Side-chain replacements in a minibinder against a cupin barrel protein

The target was the Cupin 2 conserved barrel domain-containing protein from Stephania.

Target sequence: MSWPVPGVICRLAKNVEFKPMESMPGGSLKILRENPATGIIKLSAKAVEPSNHHTFGHEIVIMSGRIMLWNLSTKQEFELERGVFLFTPAGNVHRVKDLEDSEVFVRREGEKDIFMDEDLETAKRETSKVSSA

Starting minibinder: ESPLERLLRRVREAFASGSRRVIRFALVRGGDYRELSIEPLPDGRVRLRVLYIRPGEPPSEPVELVSPDHSWSLDELLAAIRAVLRER

All structures and binding changes described here were predicted by computation, and none was measured.

The first step put methionine in place of the binder's Ser2, which grazed target Thr55, and tyrosine in place of Ile53, a third-strand residue resting on target Glu22. Incorporating the pair was predicted to boost affinity, and the variant became the current lead. Met2 remained peripheral, while Tyr53 lay against target Lys19 and Pro20 and hydrogen-bonded to the Pro20 backbone. Binder Arg49 also gained a salt bridge to target Glu22. These polar contacts plausibly helped, although neither replacement was tested alone.

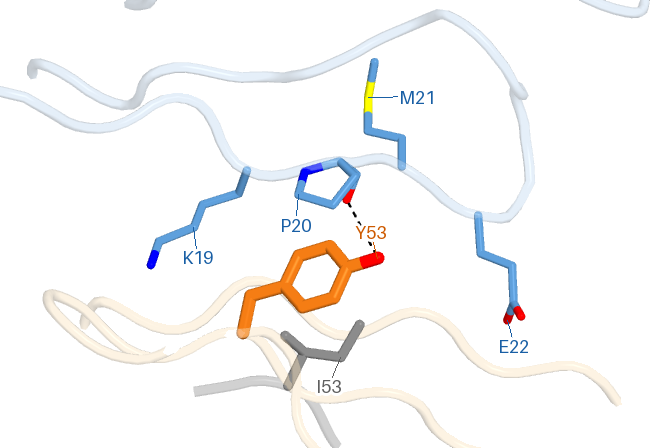
Tyrosine (orange) in place of binder Ile53 (gray), with target Lys19 through Glu22 in blue. Each close-up shows one of several predicted models, with close polar atoms joined by dashes; the text goes by what most predictions agree on, which may be fewer bonds.

The second step placed tyrosine at both Leu7 and Arg29 and valine at Pro59. In the binder's first helix, Leu7 had packed against target Phe115; in its first strand, Arg29 had formed a salt bridge with target Glu111; and Pro59, in a loop, had only brushed target Pro20. Predicted binding was far worse than that of the current lead. No reliable complex emerged, so the loss could not be traced to any one replacement.

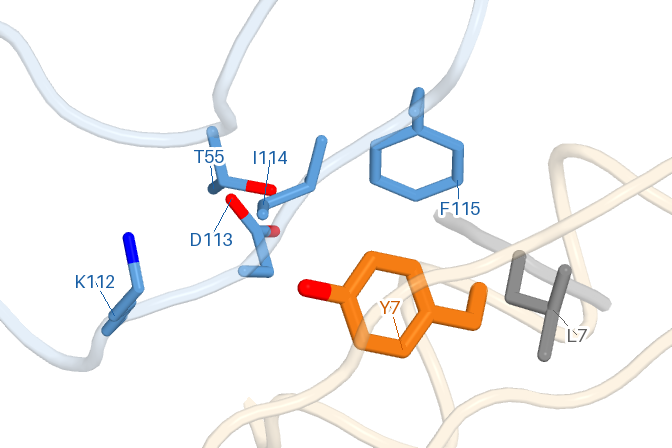
Tyrosine in place of binder Leu7, overlaid on the earlier pose near target Thr55 and Lys112 through Phe115.

Next, valine alone took the place of binder Leu7, the helix residue lying against target Phe115. With this replacement, computed affinity fell sharply, and the model found no convincing way to dock the binder. Valine is shorter and less favorable in helices, so it may have failed to reach the aromatic ring or unsettled the helix.

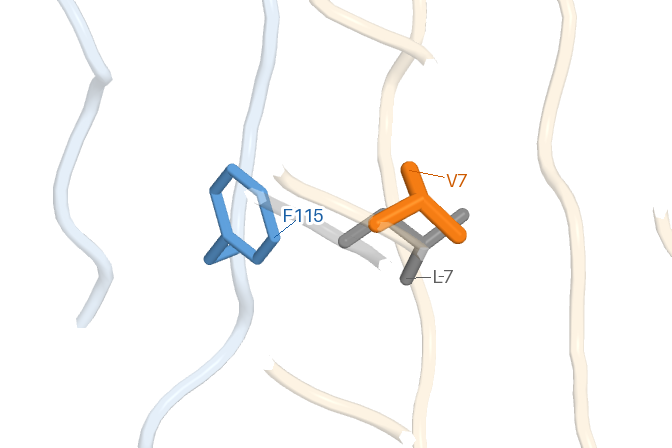
Valine in place of binder Leu7, overlaid on the earlier pose beside target Phe115.

Leucine was then tried in place of Pro3, which sat at the start of the binder's first helix against target Thr55, Phe56 and Asp113. Compared with the current lead, the variant was predicted to bind far worse. Its placement was uncertain, leaving no contacts to explain the result. Proline often suits a helix's first turn, and this version of the binder may have relied on it.

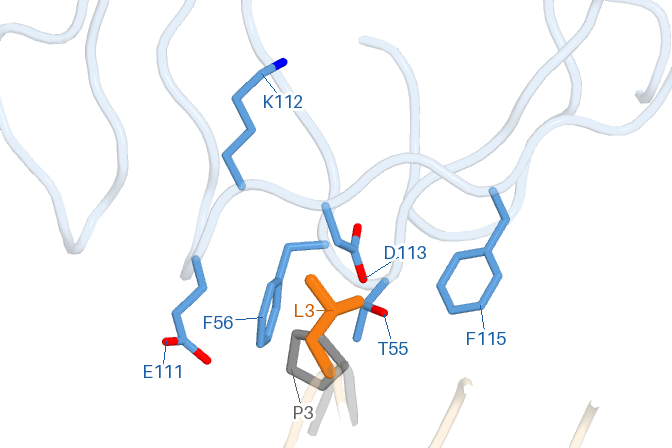
Leucine in place of binder Pro3, overlaid on the earlier pose near target Thr55, Phe56 and Asp113.

The fifth step put tyrosine in place of the same Pro3, opposite target Thr55, Phe56 and Asp113. The binder bearing it was expected to engage the target far less tightly than the current lead. Again no trustworthy arrangement was found. With the rest of the helix as it stood, a larger side chain here seemed hard to accommodate.

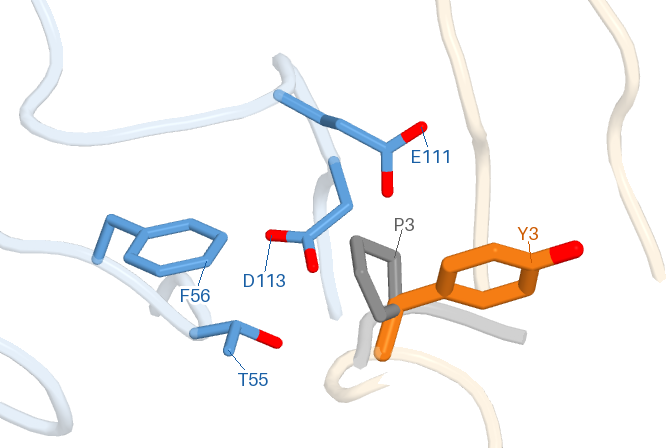
Tyrosine in place of binder Pro3, with target Thr55, Phe56, Glu111 and Asp113.

Glutamate in place of Arg6 came next, together with valine in place of Ala26. The binder's Arg6, in the first helix, had hydrogen-bonded to target His53 and leaned on Phe115, while Ala26, in the first strand, had paired backbone to backbone with target Ile114 and touched its side chain. Incorporating both was predicted to reduce affinity greatly, and no dependable structure resulted. An added negative charge near an acidic surface, or crowding at the strand pairing, could have been responsible.

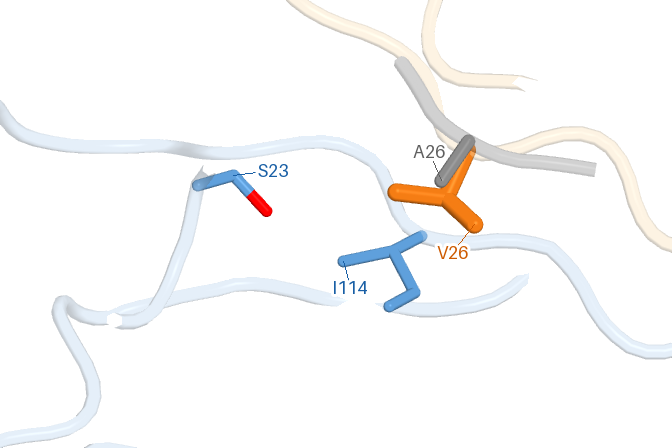
Valine in place of binder Ala26, overlaid on the earlier pose near target Ser23 and Ile114.

The seventh step put tyrosine in place of the binder's Phe25, a first-strand residue lying across target Asp113 and Phe115. It also restored isoleucine in place of Tyr53, which had contacted target Lys19 and Pro20. Modelled binding after these replacements was far worse than that of the current lead. The complex could not be placed with confidence. Isoleucine could not have kept the side-chain hydrogen bond to Pro20, but the two effects were not separable.

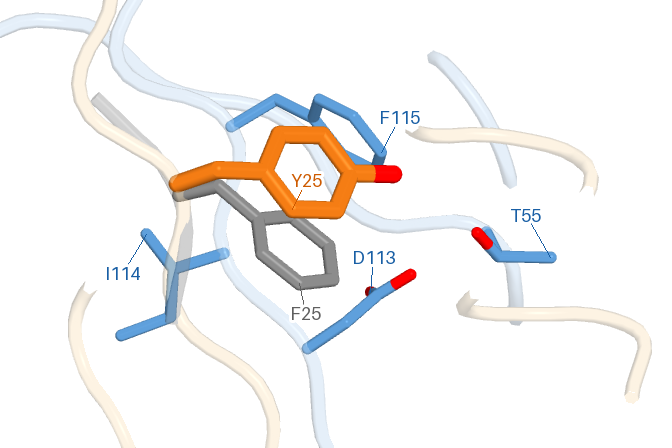
Tyrosine in place of binder Phe25, overlaid on the earlier pose near target Thr55 and Asp113 through Phe115.

Two replacements in the binder's third strand followed: glycine for Val46, which had no consistent target contact, and asparagine for Tyr53, the partner of target Lys19 and Pro20. Predicted affinity climbed, and this variant became the current lead. Asn53 kept the hydrogen bond to the Pro20 backbone and added one to Lys19, while Gly46 stayed clear of the target. Binder Leu27 settled against target Glu111 and Asp113, and Val28 against target Glu34, though the Arg49 salt bridge disappeared. A compact polar group may have suited this exposed target loop, but an indirect contribution from glycine remained possible.

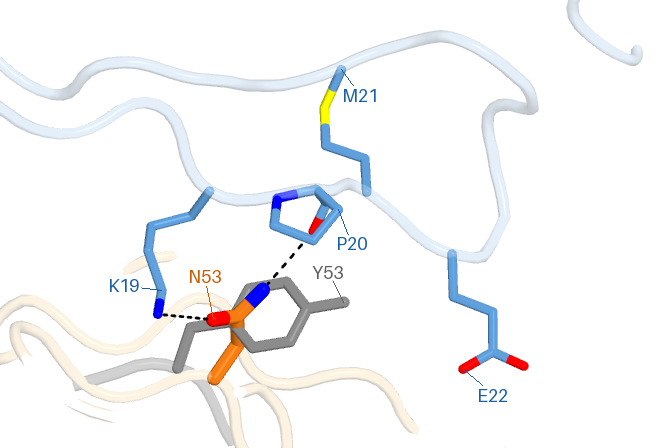
Asparagine in place of binder Tyr53, with target Lys19 through Glu22.

The ninth step put methionine in place of binder Leu7, still resting on target Phe115. Set against the current lead, its predicted binding was judged far worse, with no credible docking. Since neither shorter valine nor flexible methionine had served, hydrophobicity alone seemed insufficient, and leucine's particular shape probably mattered.

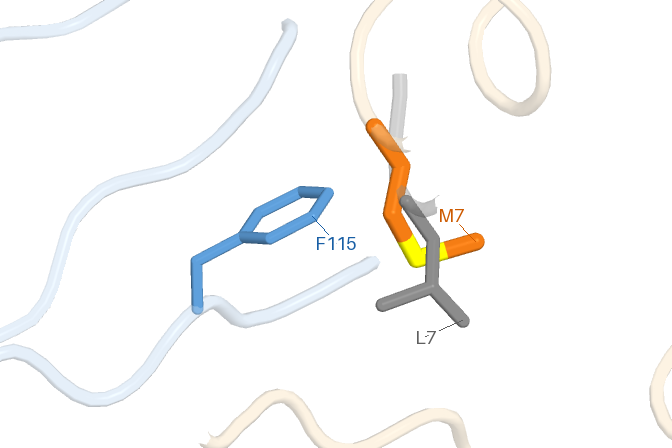
Methionine in place of binder Leu7, beside target Phe115.

Glutamate was then placed at the binder's Arg29, the salt-bridge partner of target Glu111. This binder was computed to engage the target much less tightly than the current lead. Glu29 sat close to Glu111, probably turning attraction into repulsion. Binder Leu27 also lost contact with Glu111, Val28 left target Glu34, and Glu35 lost a hydrogen bond to the backbone of target Glu22.

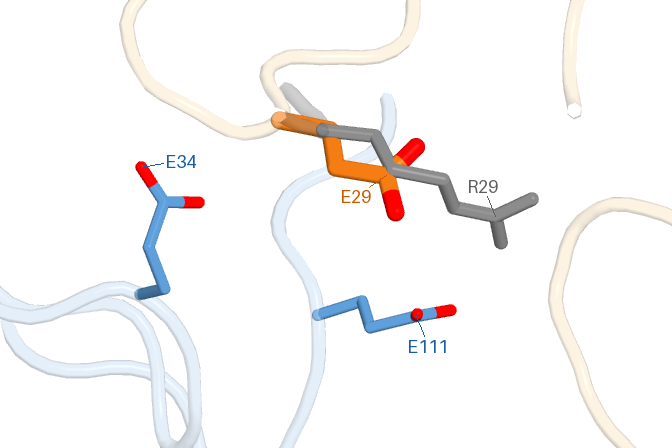
Glutamate in place of binder Arg29, with target Glu34 and Glu111.

The eleventh step combined proline in place of Arg6 with tyrosine in place of Val28. The binder's Arg6 had touched target His53, Thr55 and Phe115. Val28, in the first strand, had paired with the backbone of target Lys112 and nestled among Ile31, Glu34 and Lys112. Incorporating both was predicted to leave affinity about the same, and the current lead stood.

The binder shifted on the target. Pro6 touched only Thr55, whereas Tyr28 kept the strand pairing, packed against target Leu29 and Lys112, and hydrogen-bonded to the side chain of target Ser23 and the backbones of Glu22 and Ser23. Binder Asn53 gained a hydrogen bond to Glu22, but Gly31 and Glu35 lost theirs to the target. Gains and losses apparently cancelled.

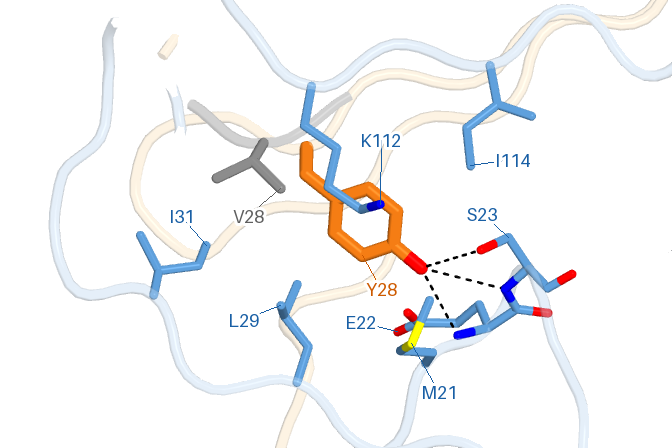
Tyrosine in place of binder Val28, with target Glu22, Ser23, Leu29, Ile31 and Lys112.

The next step put valine in place of binder Leu7 and serine in place of both Arg24 and Gly30. Leu7 had lain against target Phe115, first-strand Arg24 had paired with and packed against target Met116, and the loop backbone at Gly30 had hydrogen-bonded to target Glu34. Predicted binding was far worse than that of the current lead, and no reliable complex was obtained. Valine at position 7 had already been damaging alone, so little could be learned about the serines.

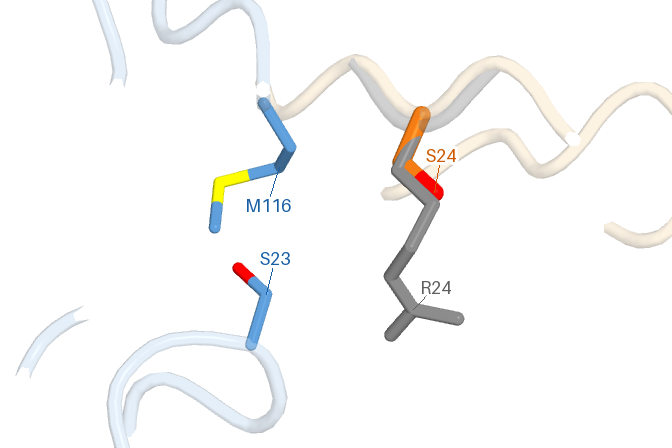
Serine in place of binder Arg24, overlaid on the earlier pose near target Ser23 and Met116.

Methionine then took the place of Tyr33, which reached from the binder's second strand to target Met21, Leu29 and Ile114. Computed affinity was roughly preserved, and the replacement was not carried forward. Met33 rested on target Lys19 and Met21, while binder Leu27, Val28 and Gly31 lost contacts with target Glu111 or Glu34. The aromatic ring thus seemed dispensable, although the contacts did not explain why these losses cost so little.

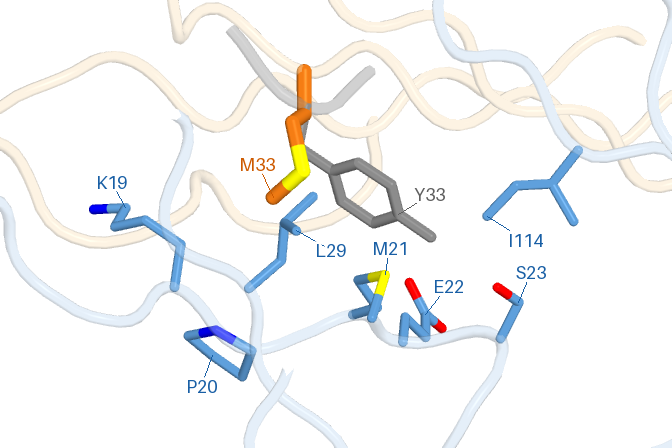
Methionine in place of binder Tyr33, with target Lys19, Met21, Leu29 and Ile114.

The fourteenth step brought together leucine in place of Pro3, proline in place of Arg6 and tyrosine in place of Val28. These binder residues had touched, respectively, target Phe56 and Asp113; His53, Thr55 and Phe115; and Ile31, Glu34 and Lys112. When this variant was compared with the current lead, its predicted binding was judged better, and it took over that role.

The binder shifted again. Leu3 rested on target Asp113 and Pro6 on Thr55, and Tyr28 once more hydrogen-bonded to target Glu22 and Ser23. Binder Tyr33 and Asn53 engaged Glu22, and Glu35 met target Met116. Only Leu3 distinguished this variant from that of the eleventh step, so it helped here despite having hurt on its own. Perhaps Pro6 had reshaped the start of the helix, or the shifted pose had made room for leucine.

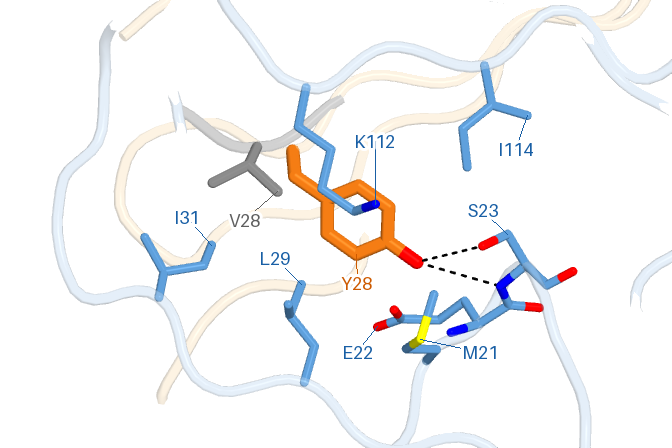
Tyrosine in place of binder Val28 in the Leu3 and Pro6 variant, with target Glu22, Ser23, Leu29 and Lys112.

Tyrosine was next tried alone in place of binder Phe25, which lay over target Asp113 and Phe115. The binder bearing it was predicted to engage the target more tightly, and it became the current lead. The ring kept its packing and the hydroxyl hydrogen-bonded to Asp113, which probably outweighed the loss of binder Leu27's contact with Asp113 and Tyr28's with target Leu29. The same replacement had accompanied a large predicted loss in the seventh step, suggesting that Ile53 or the earlier pose had been the obstacle there.

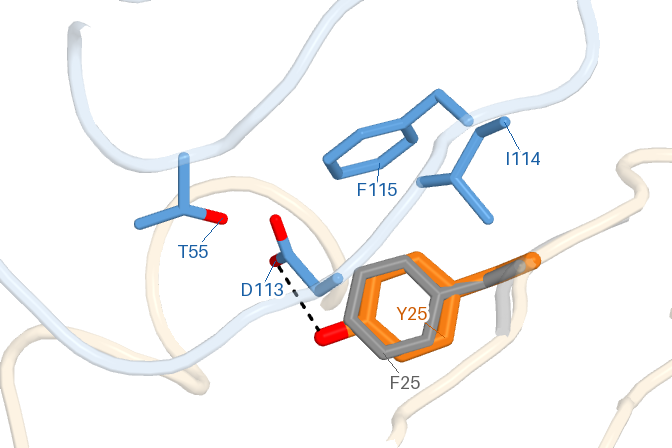
Tyrosine in place of binder Phe25, with target Thr55 and Asp113 through Phe115.

The sixteenth step put tryptophan in place of Leu27, arginine in place of Gly30 and valine in place of Glu35. The binder's Leu27 had only skimmed target Lys112 and Asp113, Gly30 had bonded through its backbone to target Glu34, and second-strand Glu35 had rested on target Met116. Incorporating all three was predicted to reduce affinity greatly. Trp27 found little to touch, Arg30 kept the backbone bond and leaned on Glu34 without forming a salt bridge, and Val35 lay against target Glu22. Binder Tyr28 and Asn53 lost their hydrogen bonds to Glu22, a possible cause that could not be assigned to any single replacement.

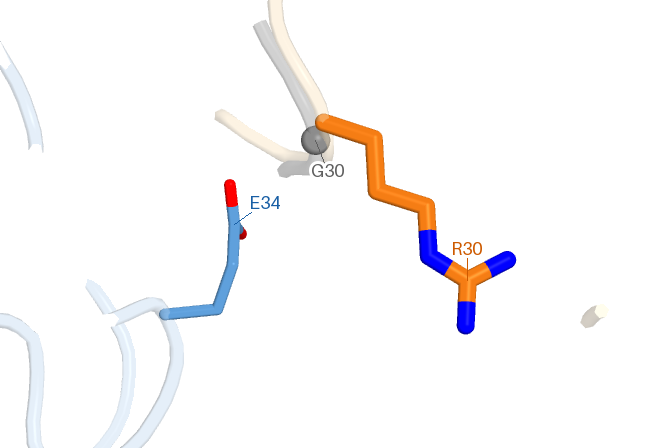
Arginine in place of binder Gly30, beside target Glu34.

Tryptophan was then put in place of binder Arg29, still paired with target Glu111. Modelled binding was far worse than that of the current lead. Trp29 packed against Glu111 but offered no opposing charge, and new contacts from binder Leu3 to target Thr55 and Phe56 did not compensate. Together with the glutamate result, this suggested that the salt bridge itself mattered.

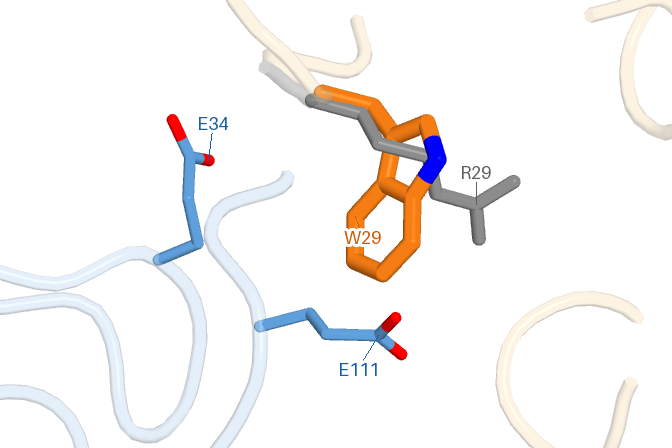
Tryptophan in place of binder Arg29, with target Glu34 and Glu111.

The best design was therefore that of the fifteenth step, carrying Met2, Leu3, Pro6, Tyr25, Tyr28, Gly46 and Asn53. It was predicted to bind far better than the starting minibinder, with a confidently modelled interface.

Final minibinder: EMLLEPLLRRVREAFASGSRRVIRYALYRGGDYRELSIEPLPDGRGRLRVLYNRPGEPPSEPVELVSPDHSWSLDELLAAIRAVLRER

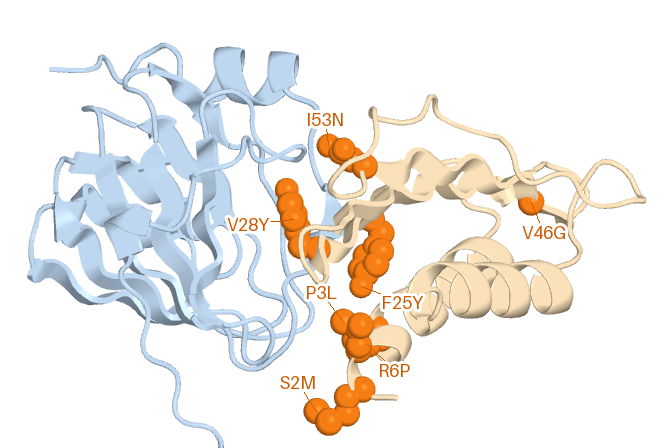
The final complex, with the target in pale blue, the binder in pale orange and side chains that differ from the start as orange spheres.

Overall, the predictions favored a binder that paired its first strand, through positions 24, 26 and 28, with target Met116, Ile114 and Lys112. Along that strand they favored tyrosine at 25, to cover target Phe115 and hydrogen-bond to Asp113; tyrosine at 28, to reach the target's Glu22 and Ser23 loop; and arginine at 29, to balance target Glu111. In the helix, Leu7 packed against Phe115, as did Arg10, which also formed a salt bridge with target Asp117. At the margins, the Gly30 backbone bonded to target Glu34, a small polar residue at binder position 53 suited the Glu22 loop, and position 33 accepted tyrosine or methionine.

The predictions disfavored replacing binder Leu7, even with another hydrophobic residue, and giving up the positive charge at 29. They also disfavored a larger residue at position 3 on its own: leucine was beneficial there only in the company of Pro6 and Tyr28.